# Reshaping a minibinder's interface with PspE

The starting design is a 64-residue minibinder that lays two helices against a helical face of the thiosulfate sulfurtransferase PspE from Listeriaceae.

Target sequence: MYTSISTKELDEKRKSYDIIDVRDRDAFLERHIEGAENIPIEELEEHLDHLSKEKNYAVICYSGKRSMLASEFLDSQGFQVTNVRGGMNEW

Starting design: QRRRERREREREERLEDEMLEAFMRLFQEYRREERRRERRGGRASEASRDLRALFRMMLRAFFP

In silico complex, binder last:
């Protein structure tokens, strides 16, 4: 089971997370959270071997829905994840 | 171009919401079924590979 936080909570606790932005590269390049890593959701499975199970990830997208699916997937693979509700729309 | 890109994103978000709800339900159901199968032990790595493949296939079907 994974947890969810708001964008305000993410901003307050930013140093506690490694941020993964699962939006398309074009969206990421247009505007993103400083320091976030872009892994479009359709590429997430093939990048798993480069992720660490020791880190706490925050997963963000546009509205929080795509990142919920990504969070569910990463959780199913044993990673420590938190979904960011509201996504970049609320950032 | 920015106006067109914004309209494209808005259209994608509406379609995406419906698809993501269906995906979440299907993925969670598979996870529940995999957990039931894992009661016997020794199948955790197979379940993990099956879920990775399912996730990849679902996304390719909707996000080519």

The binder's L20, M24, F27, F55 and L59 cover a largely nonpolar patch around target I41, M68, L69 and F73. At its rim, binder R31 pairs with target E72 and D75, binder R52 and R56 with target E45, and binder E16 with target R66.

All structures and outcomes here are predictions, not measurements, and real binding may differ. Each variant is built from and compared with the best design so far, called the reference.

## Variant 1

The replacements are M to I at position 24, R to K at 31 and L to V at 59. The old residues touch target M68, L69 and E72; E72, D75 and S76; and I41, respectively. The variant scores level with the reference, which stays. Binder I24 loses target E72, K31 keeps the salt bridges, and V59 moves to target E42. Similar chemistry probably explains the tolerance.

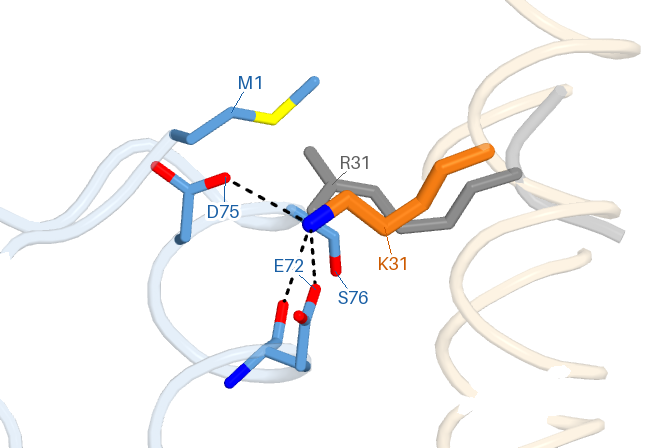
R to K at position 31, with the old side chain gray, the new one orange, and target M1, E72, D75 and S76 blue. Here and below, any dashes link polar atoms that lie close in one sampled model; the text counts only contacts that most of the models share.

## Variant 2

M to F at position 24, over target M68, L69 and E72, accompanies L to F at 51 and F to I at 63, both at marginal contacts. Together they are predicted to be harmful. No reliable pose emerges, so contacts cannot explain the result.

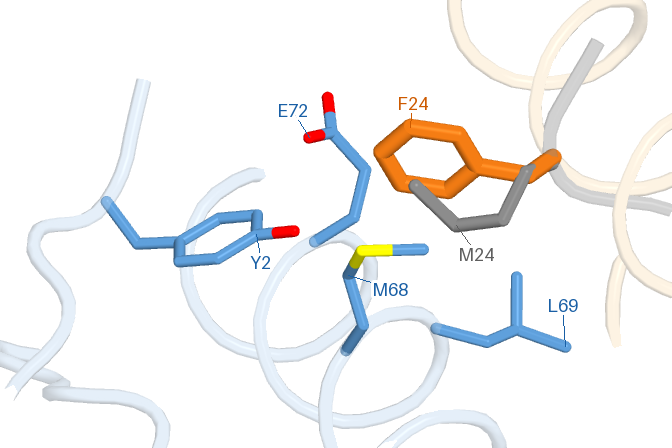
M to F at position 24, beside target Y2, M68, L69 and E72.

## Variant 3

Q to R at position 28 and S to H at 48 alter residues touching target E72 and Q77, respectively, while R to S at 43 lies in a loop without lasting contact. The modelled interface improves, and this becomes the reference. Binder R28 adds a salt bridge to target E72 and a hydrogen bond to target Y2, while H48 rests against target Q77 and keeps the backbone hydrogen bond. Arginine's reach and charge plausibly help, though no replacement is isolated.

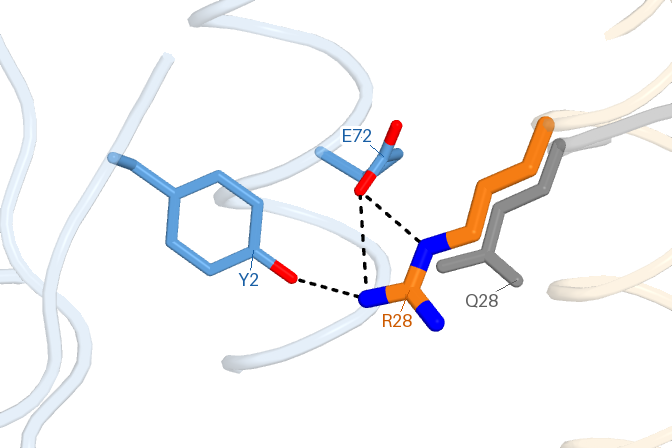
Q to R at position 28, with target Y2 and E72.

## Variant 4

This variant combines M to L at position 24, on the nonpolar patch, R to Q at 28, which links target Y2 and E72, and L to F at 51, on the fringe. It scores below the reference. Binder F51 reaches target S76, but L24 loses target L69, and Q28 gives up the salt bridge and hydrogen bond. The losses at either position could be responsible.

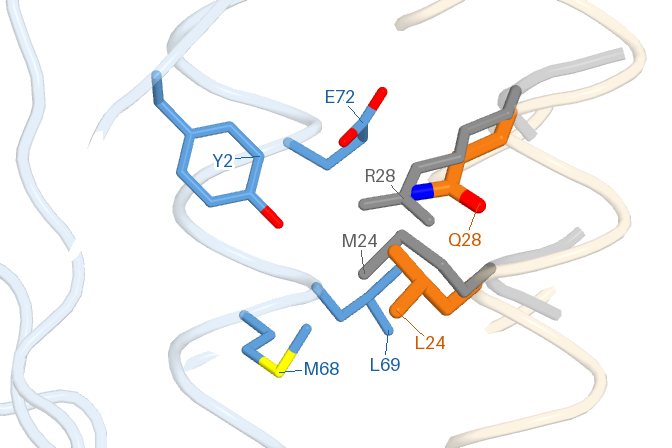
M to L at position 24 and R to Q at 28, near target Y2, M68, L69 and E72.

## Variant 5

H to Y at position 48, against target Q77, joins E to Q at 16 and F to P at 62, where both old residues graze target R66. The modelled interface deteriorates sharply. Binder Y48 loses the backbone hydrogen bond to target Q77, and neither Q16 nor P62 holds a contact. Proline, lacking a backbone amide hydrogen, may also disturb the end of the second helix.

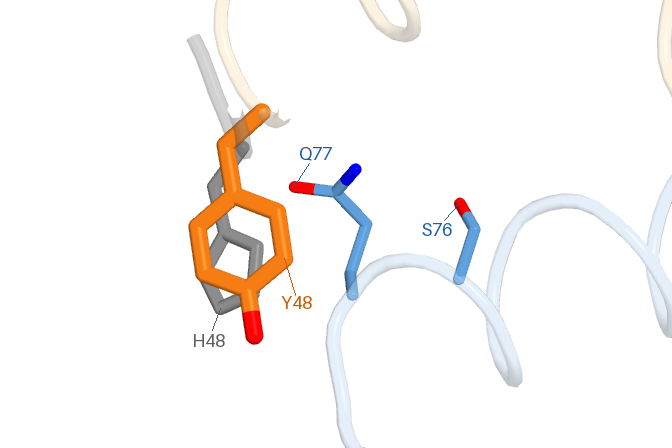
H to Y at position 48, beside target S76 and Q77.

## Variant 6

The replacements are E to R at position 16, near target R66, R to Q at 28 and R to Q at 56. The old arginines pair with target E72 and E45, respectively. The set is predicted to weaken binding. Binder R16 finds a salt bridge with target D24, while the glutamines still touch the acids but cannot balance their charge. The new pairing apparently fails to compensate.

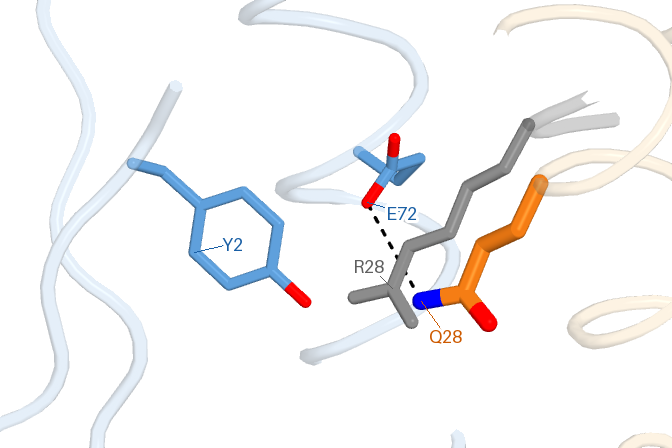
R to Q at position 28, with target Y2 and E72.

## Variant 7

M to I at position 24, over target M68, L69 and E72, comes with F to L at 62, which skims target R66. The variant scores above the reference and takes its place. Binder I24 keeps target M68 and L69, and L62 only brushes target L69. The contacts show no clear gain, and since I24 also appears in the neutral first variant, it cannot be credited alone.

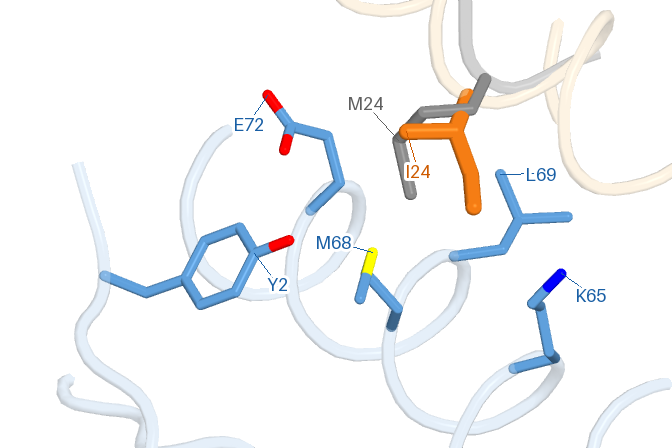
M to I at position 24, among target Y2, K65, M68, L69 and E72.

## Variant 8

F to I at position 23 and M to L at 58 change residues that lightly touch target L69, while R to Y at 28 changes the partner of target Y2 and E72. The combination is predicted to be very damaging. Binder Y28 lies against target E72 without arginine's polar links, and binder I24 loses target M68. Lost charge pairing and shifted packing may both contribute.

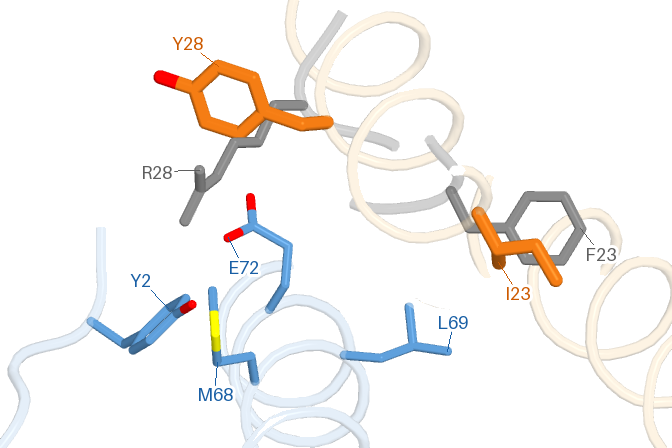
R to Y at position 28 and F to I at 23, with target Y2, M68, L69 and E72.

## Variant 9

R to S at position 31 alters the partner of target E72 and D75. With it come F to Y at 55, among target I41, L44, L69 and F73, and L to Y at 59, on target I41 and E42. The variant scores far below the reference. Serine loses the salt bridges, and both tyrosines hydrogen-bond to target backbone but give up packing on target I41. Hydroxyl groups may suit this nonpolar surface poorly.

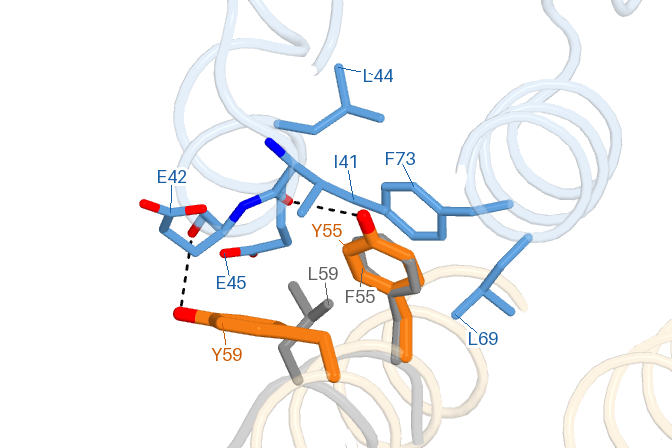
F to Y at position 55 and L to Y at 59, against target I41, E42, L44, E45, L69 and F73.

## Variant 10

The first helix receives L to I at position 20, I to V at 24 and R to K at 31. The old residues touch target K65 and R66; M68 and L69; and E72, D75 and S76, respectively. These replacements are predicted to be tolerated, and the reference stays. The same partners remain in contact, suggesting that similar side chains can do the same jobs.

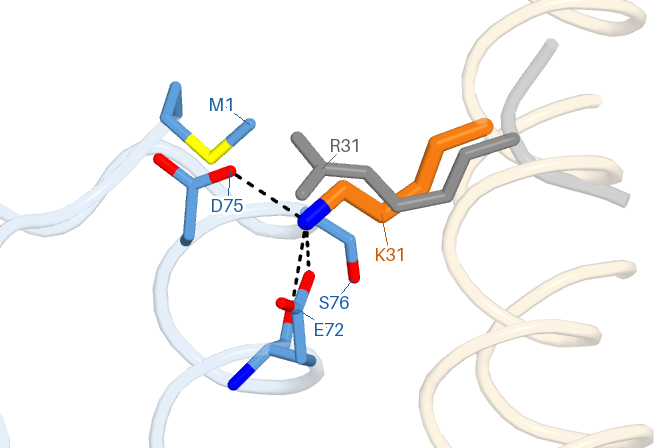
R to K at position 31, near target M1, E72, D75 and S76.

## Variant 11

E to N at position 16 and R to H at 28 change the salt-bridge partners of target R66 and E72, while F to Y at 63 changes a loop residue on target I41 and R66. The modelled interface deteriorates. Both bridges vanish, although binder H28 hydrogen-bonds to target E72, and Y63 loses target I41. The whole binder shifts, so the cause is hard to localize.

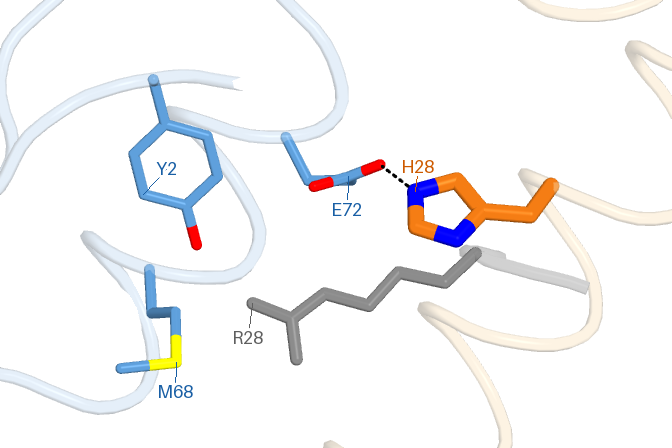
R to H at position 28, beside target Y2, M68 and E72.

## Variant 12

L to E at position 26 and A to E at 44 affect helical sites with no persistent target contact. They are predicted to be harmless but bring no gain, so the reference stands. Neither glutamate engages the target, probably because both face solvent, where charge is easily accommodated.

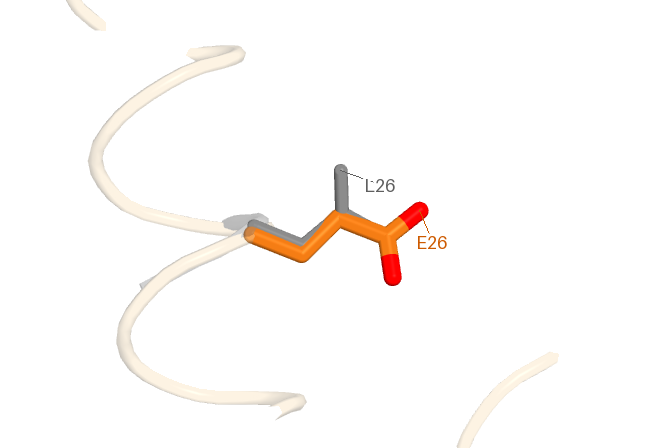
L to E at position 26, with no target residue close enough to draw.

## Variant 13

The replacements are E to K at position 16, paired with target R66, E to Q at 21, grazing target K65, and F to I at 27, on target E72, F73 and S76. Binding is predicted to weaken greatly. Binder K16 and Q21 hold no contact, and I27 keeps only target E72. Charge repulsion from target R66 and lost packing on target F73 are both plausible causes.

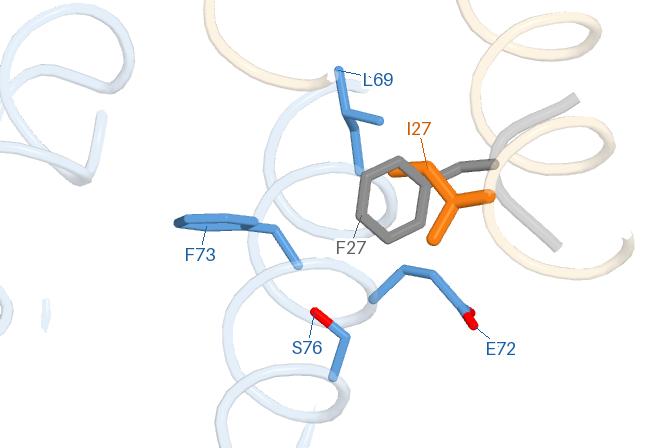
F to I at position 27, with target L69, E72, F73 and S76.

## Variant 14

E to Q at position 16 and H to S at 48 alter the partners of target R66 and Q77, alongside L to I at 51, on the fringe. The variant scores well below the reference. Binder S48 hydrogen-bonds to target Q77 and I51 meets target S76, but Q16 forms no salt bridge. Binder F27, R52 and F55 also lose some packing, suggesting a wider loosening.

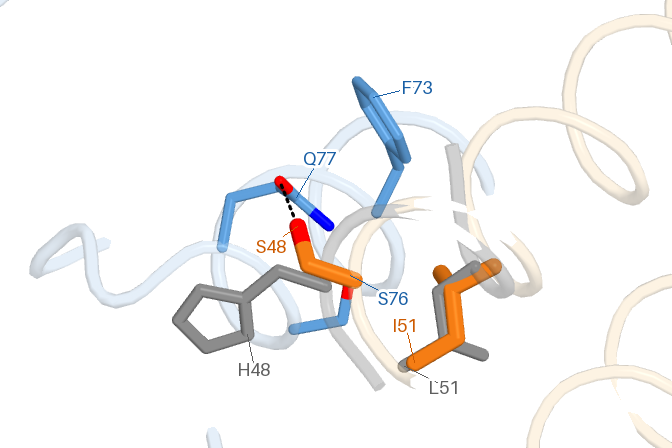
L to I at position 51 and H to S at 48, near target F73, S76 and Q77.

## Variant 15

F to M at position 23, skimming target L69, joins F to L at 27, on target E72, F73 and S76, and D to I at 50, which has no stable contact. The set is predicted to be advantageous and becomes the reference. Binder M23 now packs against target L69, L27 retains target E72 and F73, and I50 stays unengaged. Flexible methionine may fit better, and leucine preserves the F73 contact that isoleucine loses, but their separate effects are unknown.

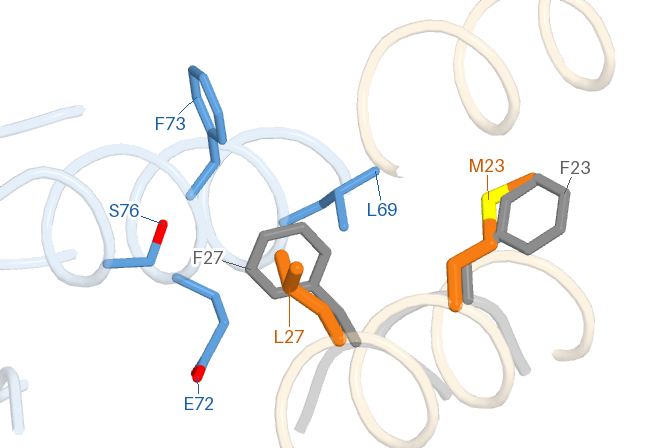
F to L at position 27 and F to M at 23, against target L69, E72, F73 and S76.

## Variant 16

R to E at position 31 and R to W at 56 change residues paired with the target's acidic rim, while F to W at 55 sits among target I41, L44, L69 and F73. The combination is predicted to be severely harmful. No dependable pose is available to inspect, though repulsion from target E72 and D75, lost pairing with target E45, and crowding could each contribute.

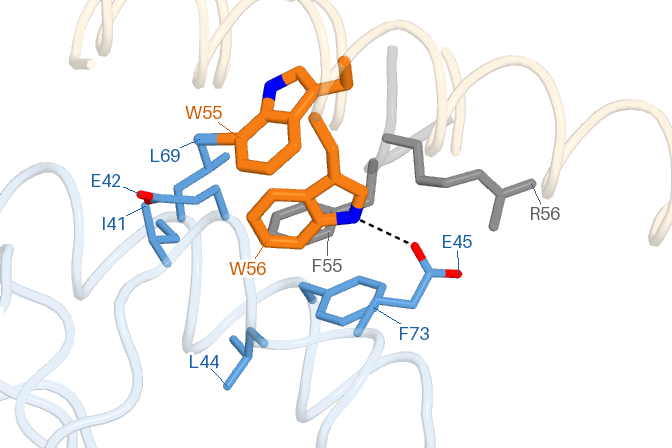
R to W at position 56 and F to W at 55, with target I41, E42, L44, E45, L69 and F73.

## Variant 17

I to Y at position 24, on target M68 and L69, accompanies R to K at 56, paired with target E45. The modelled interface deteriorates markedly. Binder Y24 adds a hydrogen bond to target Y2, but K56 scarcely reaches target E45, and binder L20 loses target K65 and L69. The bulky ring may displace its neighbors, consistent with the second variant, although the lost salt bridge could matter too.

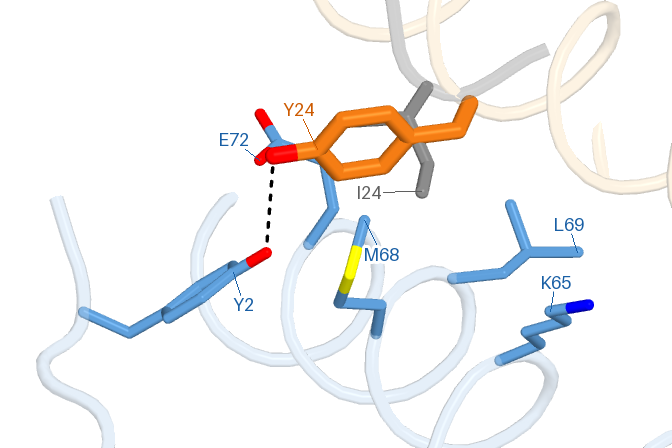
I to Y at position 24, among target Y2, K65, M68, L69 and E72.

## The final design

Variant 15 is the best overall and scores far above the start. It carries the replacements of variants 3, 7 and 15, giving the binder M23, I24, L27, R28, S43, H48, I50 and L62.

Final sequence: QRRRERREREREERLEDEMLEAMIRLLREYRREERRRERRGGSASEAHRILRALFRMMLRALFP

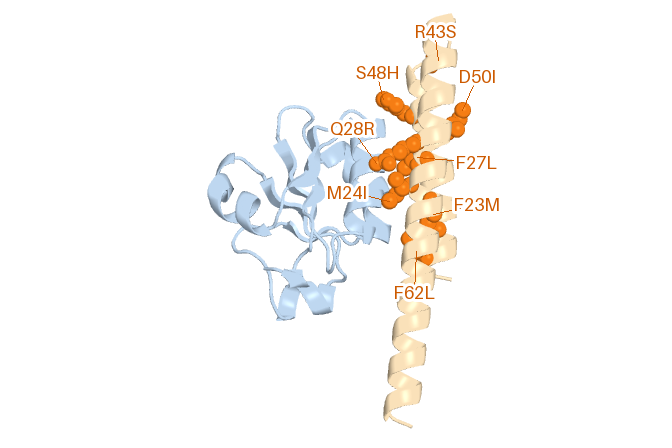
The final complex, with the target pale blue, the binder pale orange, and side chains that differ from the start as orange spheres.

## What this target wants from a binder

The predictions favor a nonpolar center of moderate bulk. Binder L20, M23, I24 and L27 cover the target helix bearing M68, L69 and F73, while binder F55, L59 and F63 gather around target I41. Small aliphatic exchanges at positions 20, 24 and 59 appear tolerated.

At the rim, they favor complementary charges: glutamate at 16 for target R66, arginine at 28 for target E72 and Y2, arginine or lysine at 31 for target E72 and D75, and arginines at 52 and 56 for target E45. Histidine at 48 appears to suit target Q77.

The predictions disfavor variants that remove these charges, put aromatic rings at 24, enlarge binder F55 or lose packing on target F73. Because the replacements come in groups, these preferences are inferences, but one pattern recurs: an added hydrogen bond does not rescue a variant that gives up salt bridges and packing.